Mutating a nanobody against cysteine dioxygenase

The target was a cysteine dioxygenase from Pseudomonadota, possibly a single domain of it, with this sequence: MSRLTNLADRLLRWLLPRVAGKRKPDLTIGPLADPYLCRWYVLPRNRLFNVYLHQFWRSDDDRALHDHPWWSLSWCLRGTMVEHTIAPGGIHRRQRVRAGDVRLRTARAAHRLEVEHGAAPVYTLFITGPRLRAWGFHCPAAGWVPWQRFVAGTDDASRGLIGPGCGDEPVPDDPSNDWRKFSRKLTPWKERDHA

The binder was a 124-residue nanobody that began as: QVQLQESGGGLVQAGGSLRLSCAASGRTDFLVTMGWFRQAPGKEREFVAAVKRIGGSTYYADSVKGRFTISRDNAKNTVFLQMNSLKPEDTAVYYCAGGFLGEYPPKEKEYDYWGKGTQVTVSS

Computed backbone of the complex, before any changes:
Amino acid sequence: MSRLTNLADRLLRWLLPRVAGKRKPDLTIGPLADPYLCRWYVLPRNRLFNVYLHQFWRSDDDRALHDHPWWSLSWCLRGTMVEHTIAPGGIHRRQRVRAGDVRLRTARAAHRLEVEHGAAPVYTLFITGPRLRAWGFHCPAAGWVPWQRFVAGTDDASRGLIGPGCGDEPVPDDPSNDWRKFSRKLTPWKERDHA
Amino acid sequence: QVQLQESGGGLVQAGGSLRLSCAASGRTDFLVTMGWFRQAPGKEREFVAAVKRIGGSTYYADSVKGRFTISRDNAKNTVFLQMNSLKPEDTAVYYCAGGFLGEYPPKEKEYDYWGKGTQVTVSS
Repeated sequence: MSRLTNLADRLLRWLLPRVAGKRKPDLTIGPLADPYLCRWYVLPRNRLFNVYLHQFWRSDDDRALHDHPWWSLSWCLRGTMVEHTIAPGGIHRRQRVRAGDVRLRTARAAHRLEVEHGAAPVYTLFITGPRLRAWGFHCPAAGWVPWQRFVAGTDDASRGLIGPGCGDEPVPDDPSNDWRKFSRKLTPWKERDHA
Repeated sequence: QVQLQESGGGLVQAGGSLRLSCAASGRTDFLVTMGWFRQAPGKEREFVAAVKRIGGSTYYADSVKGRFTISRDNAKNTVFLQMNSLKPEDTAVYYCAGGFLGEYPPKEKEYDYWGKGTQVTVSS
């Protein structure tokens, strides 16, 4: 516990004043009074890869796992979270993520992060690759749902709140608004068809 | 980039009350926790109270619970410490502190910015 934990603490103490100390978050997800996530761009955003400082205040929604539009590497710099995943066969896994821990995830890897009450904020350094797909939530009955259909709205404050969620979400009548273009199928959770 | 300024200290009789204020200026929108520490002559600085910016959770040292109340004014980036039922042993320099980390509010290393302090003296 160990050199990565020590390096994480030193990095956070060096990085915070130089990033969060100089400017407001570049993105705040959730209401300003009760945010889910604050994000700072450590490097200027670009199409190849991005480096973010994340400050988590609340858990992800506990009704669905989500995926990402890019591969990612997450380094927990401070605090503790629980990562929820579903392994093949429907097995619910819970894995504690502590300061010093690193997680590499493919874009399609679905997860949910839990932050215990009173444990906030949790800090991570988050590195992403290029954006290569639409992302969304994995609903048990409805299957994959694009994030726009799950949250309360697409503005920064509403993105951190559940809207229609996994419930009775209407399929758009207008083909130009057909969110199904971002999903292979409206089916329950399943693995990719091929590599 | 963050400056903290305390006010409201002074001399008060035992059993009396004082209200300390700490105004934060500069880039304050990213502070996670603001709080109060105190240092009596010949003693180490000790935690008094803190409040988190988001969620509003408050924390108190056992020696002040029930007598002191910490609060904040969201619009003015100001934190208050209402001190009631003051005792001579509350005599100290009171320091406002603010930090980005916020995991363990009683610990000094969680605070990155410190005020210059304001004297509180409680006479018998």

The target site combined a helical stretch (L12, R13, L16, A20, G21), strand residues R78 and Y123, and loops bearing P35, W57 and P121. Numbering runs sequentially along each chain and follows no antibody scheme. Every structure and binding outcome here was computed, and none was measured. Each round mutated the incumbent, the best design so far, within its binding loops, CDR1 to CDR3.

Round 1 changed L to F at position 101 and E to D at 103, both in CDR3. Predicted binding under these mutations was greatly improved. F101 kept leucine's contacts with target L12, R13, L16 and R78 and added Y123, while D103 preserved the salt bridge to target R78. The ring may have filled this patch better, though neither mutation was tested alone. Both were carried forward.

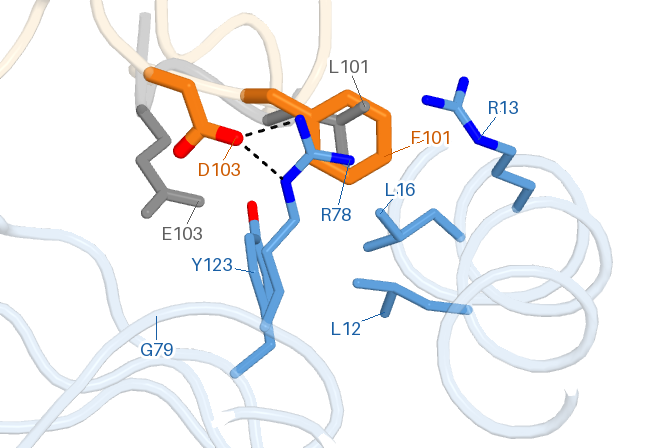
L to F at 101 and E to D at 103 near target L16, R78 and Y123, with old side chains gray, new ones orange and target residues blue. Here and below, any dashes link polar atoms that lie close in one sampled model; the text counts only contacts that most of the models share.

Round 2 changed F to Q at position 30 in CDR1 and F to Y at 101. Incorporating these was expected to reduce affinity sharply. No reliable bound arrangement emerged. Glutamine removed a ring lying against target A20 and G21, and tyrosine brought a hydroxyl toward the target's leucines, where burying it might have been costly.

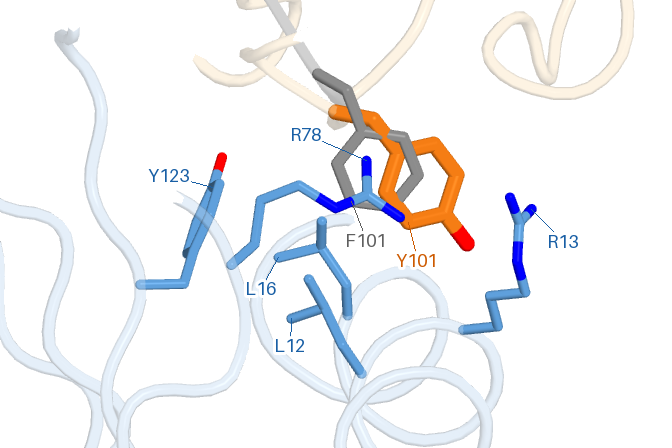
F to Y at 101 near target L12, L16 and Y123.

Round 3 changed F to H at position 30 and F to Y at 100 in CDR3. In predicted binding, this variant was impaired. H30 still met target A20 and G21. Y100 kept target L16, P17 and the backbone hydrogen bond to Y123, but lost G21. Binder R27 also switched backbone partners, leaving the cause unclear.

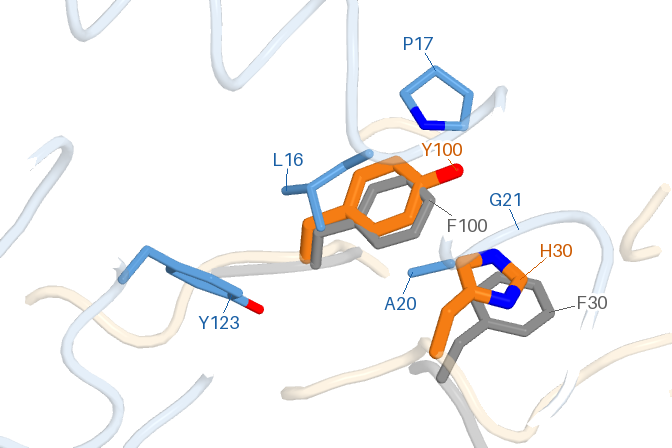
F to Y at 100 and F to H at 30 near target L16, A20 and G21.

Round 4 changed F to Y at position 30 and E to H at 110 in CDR3. Modelled binding deteriorated badly, and the nanobody could not be placed with confidence. E110 had formed salt bridges with target R13 and R78, which a mostly neutral histidine probably could not replace, although the tyrosine may also have contributed.

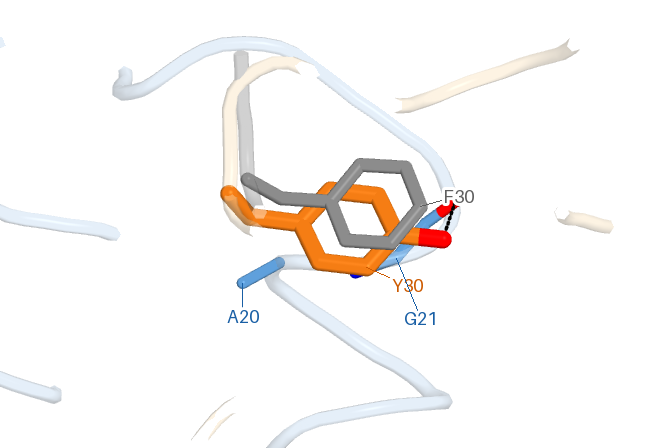
F to Y at 30 near target A20 and G21.

Round 5 changed R to G at position 27 and D to I at 29, both in CDR1. As a result, computed affinity fell steeply, with no dependable pose. D29 had only grazed the target, whereas R27 had hydrogen-bonded to the backbone of target A20, G21 and R23. Losing that side chain seemed the likelier cause.

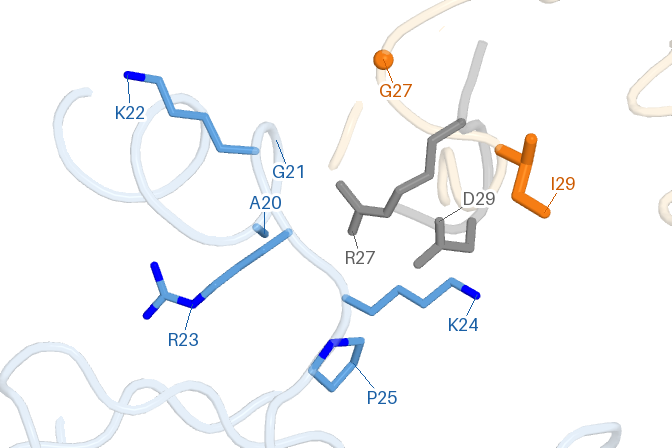
R to G at 27 and D to I at 29, overlaid on the earlier pose near target A20 through P25.

Round 6 changed I to R at position 54 in CDR2 and D to F at 112 in CDR3. The prediction marked the pair as affinity-enhancing. R54 kept target W57 and traded contact with P35 for a salt bridge to D34. F112 rested on target P17, where aspartate had lacked a steady partner. Either could have helped. The pose also shifted, bringing binder F30 onto target K24 and P25. This became the incumbent.

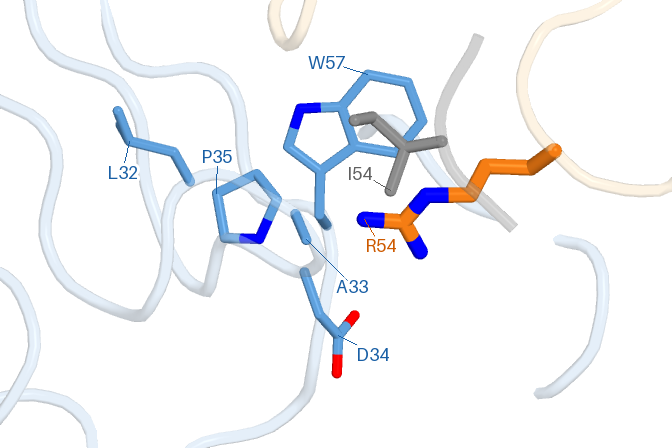
I to R at 54 near target D34, P35 and W57.

Round 7 changed D to S at position 29, F to L at 30, V to I at 32 and F to L at 100. Predicted binding was severely impaired, and no convincing complex formed. Both phenylalanines had touched target W40, and V32 had sat against target W57 and P121. Staying hydrophobic apparently did not preserve the fit, though blame could not be divided.

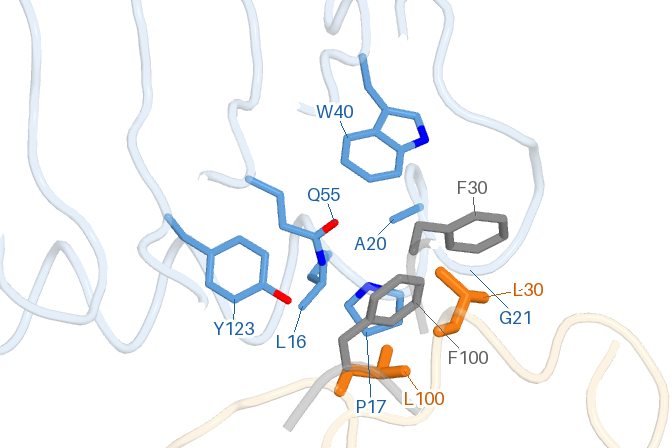
F to L at both 100 and 30 near target L16, W40 and Y123.

Round 8 changed F to T at position 30, L to I at 31, R to N at 53 and Y to M at 113, spanning all three loops. Incorporating them was predicted to reduce affinity greatly. T30 kept target P25 and W40 but lost K24 and Q55. M113 lost tyrosine's hydrogen bond to the target A20 backbone, having no hydroxyl to offer. Positions 31 and 53 gave up only glancing contacts.

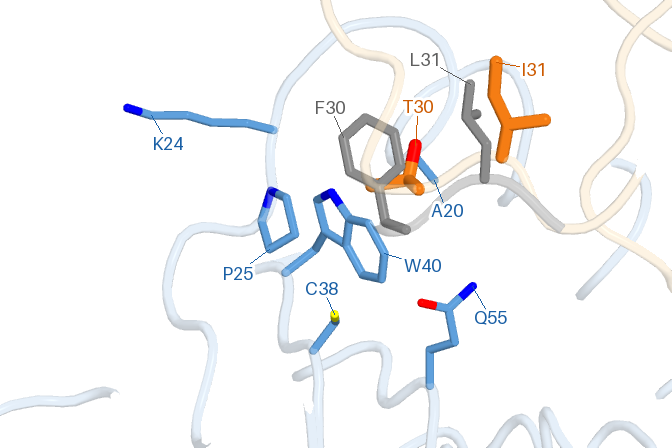
F to T at 30 and L to I at 31 near target P25, W40 and Q55.

Round 9 changed D to Y at position 29, F to Y at 30, R to W at 54 and F to L at 112. In modelled binding, the variant was heavily impaired. W54 lay against target A33, P35 and W57 but had no charge to pair with D34. In the shifted pose, Y29 lost target L32, while Y30 and L112 merely brushed the surface, suggesting several losses added up.

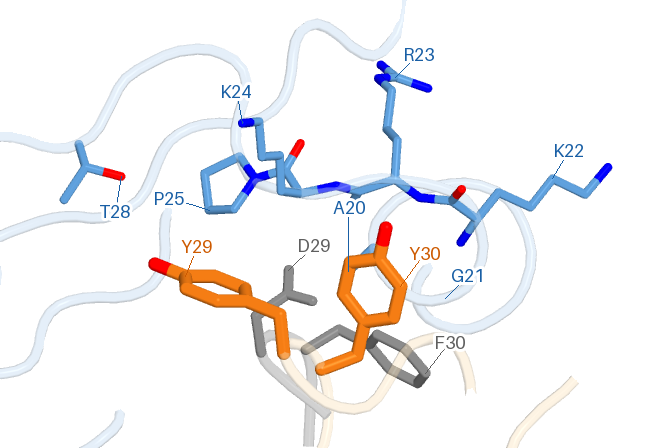
F to Y at 30 and D to Y at 29 near target A20 and R23, with the old binder overlaid on the new pose.

Round 10 changed F to V at position 30 and Y to E at 113. Computed binding deteriorated sharply, leaving the pose uncertain. The two rings had covered target G21, K24, P25 and W40, a surface that a small valine and a charged glutamate perhaps could not match.

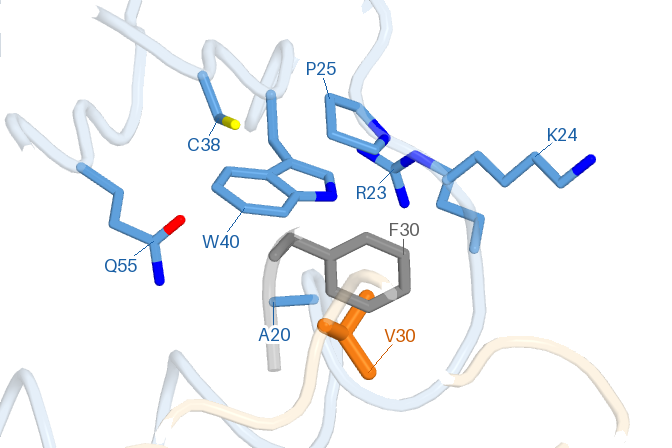
F to V at 30 near target K24, P25 and W40.

Round 11 changed R to L at position 54 and F to L at 100. As a result, predicted affinity decreased. L54 touched target P35 and W57 without the D34 salt bridge. L100 kept target L16 and the backbone bond to Y123 but lost A20, G21 and W40. Both the charge and the ring's breadth plausibly mattered.

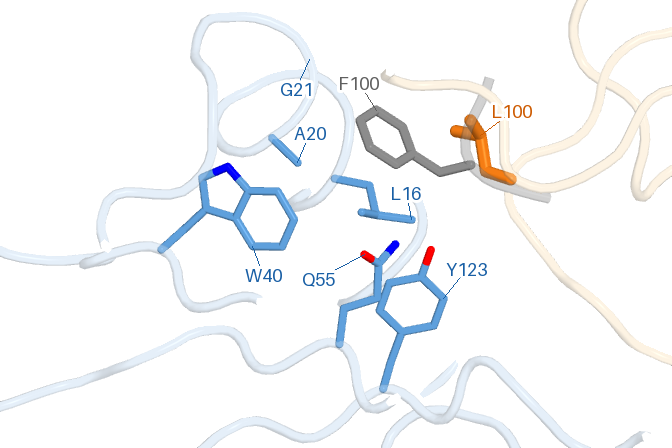
F to L at 100 near target L16, W40 and Y123.

Round 12 changed R to F at position 53, F to R at 101, D to K at 103 and E to D at 110. The set was predicted to be strongly affinity-reducing and gave no trustworthy pose. D103 had paired with target R13 and R78, and F101 had lain against both. Two new positive charges there probably caused repulsion.

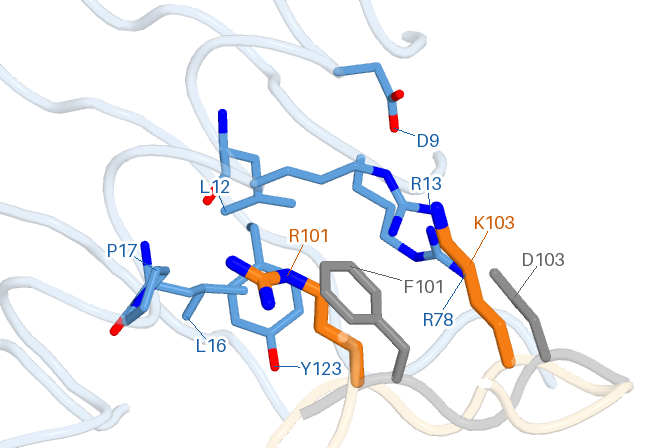
F to R at 101 and D to K at 103, overlaid on the earlier pose near target R13 and R78.

Round 13 changed K to R at position 52 in CDR2 and F to Y at 100. Predicted binding was roughly preserved, and the incumbent stayed. Neither residue at 52 held a steady contact. Y100 lost target W40 but hydrogen-bonded to the G21 backbone, while binder D103 lost its bridge to target R13 as the pose moved. Gains and losses may have cancelled.

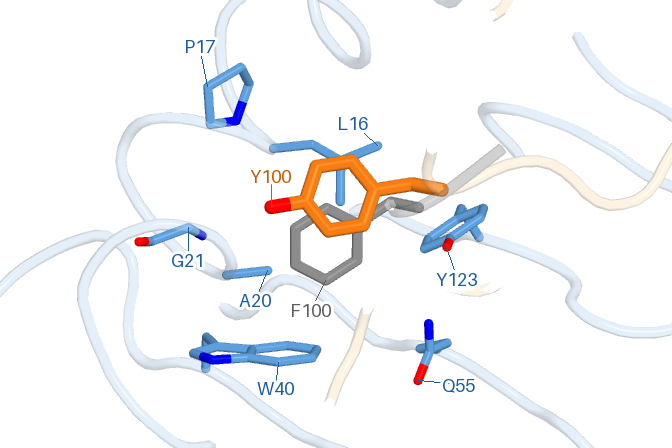
F to Y at 100 near target L16, G21 and W40.

Round 14 changed F to S at position 30, K to R at 52, R to L at 53 and F to Y at 100. Modelled binding improved, and all four were kept. Y100 again bonded to target G21, and R52 now reached the backbone of target A120. S30 touched only target W40, and L53 made no lasting contact. Comparison with round 13 implicated position 30, 53 or both. Their own contacts did not explain the gain, but they may have let the loops settle differently.

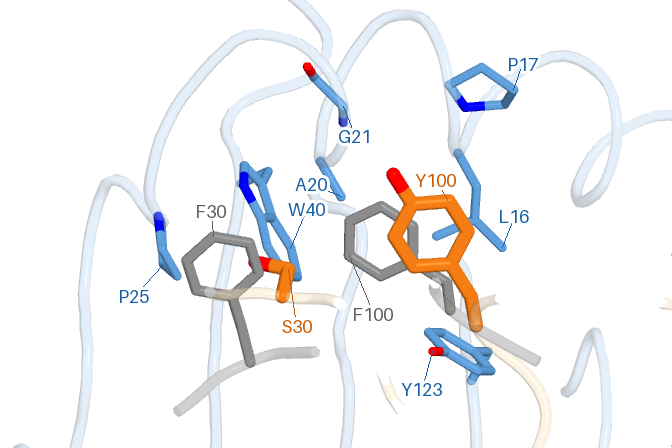
F to Y at 100 and F to S at 30 near target G21, W40 and Y123.

Round 15 changed R to Y at position 27, R to N at 52, R to W at 54 and F to D at 101. As a result, expected affinity dropped steeply, with no credible placement. The arginines had engaged target G21 through K24, A120 and D34, respectively. Removing them while putting a charge beside target L12 and L16 probably disrupted all three loops' contacts.

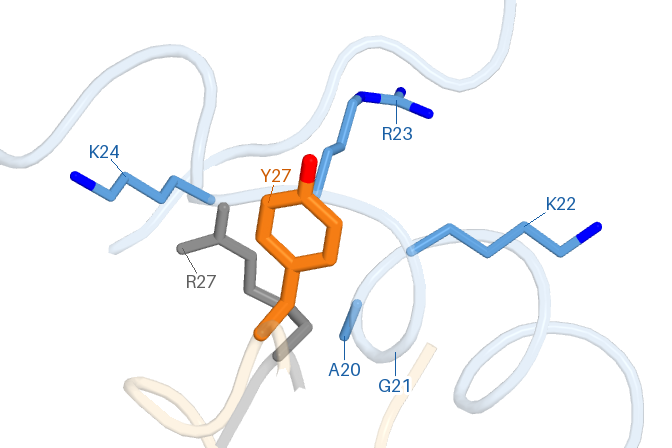
R to Y at 27 near target A20 through K24.

The best design came from round 14 and was predicted to bind far better than the start: QVQLQESGGGLVQAGGSLRLSCAASGRTDSLVTMGWFRQAPGKEREFVAAVRLRGGSTYYADSVKGRFTISRDNAKNTVFLQMNSLKPEDTAVYYCAGGYFGDYPPKEKEYFYWGKGTQVTVSS

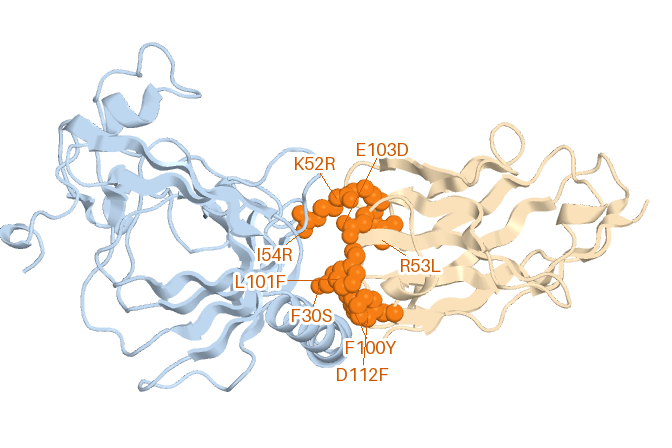
The final complex, with the target pale blue, the binder pale orange and side chains differing from the start as orange spheres.

Overall, the predictions favored an aromatic CDR3 against the target's helical stretch: phenylalanine at 101 beside target L12 and L16, phenylalanine or tyrosine at 100 with its backbone bonded to target Y123, and phenylalanine at 112 on target P17. They also favored complementary charges, with acids at binder 103 and 110 facing target R78 and arginine at 54 facing target D34. Binder R27, V32 and R52 completed the interface, while position 30 depended on context, accepting serine in one combination.

Mutations always came in groups, so single-position lessons remain inferences. The predictions argued against polar or charged side chains at 101, leucine at 100, losing either acid, and replacing the arginines at 27 and 54.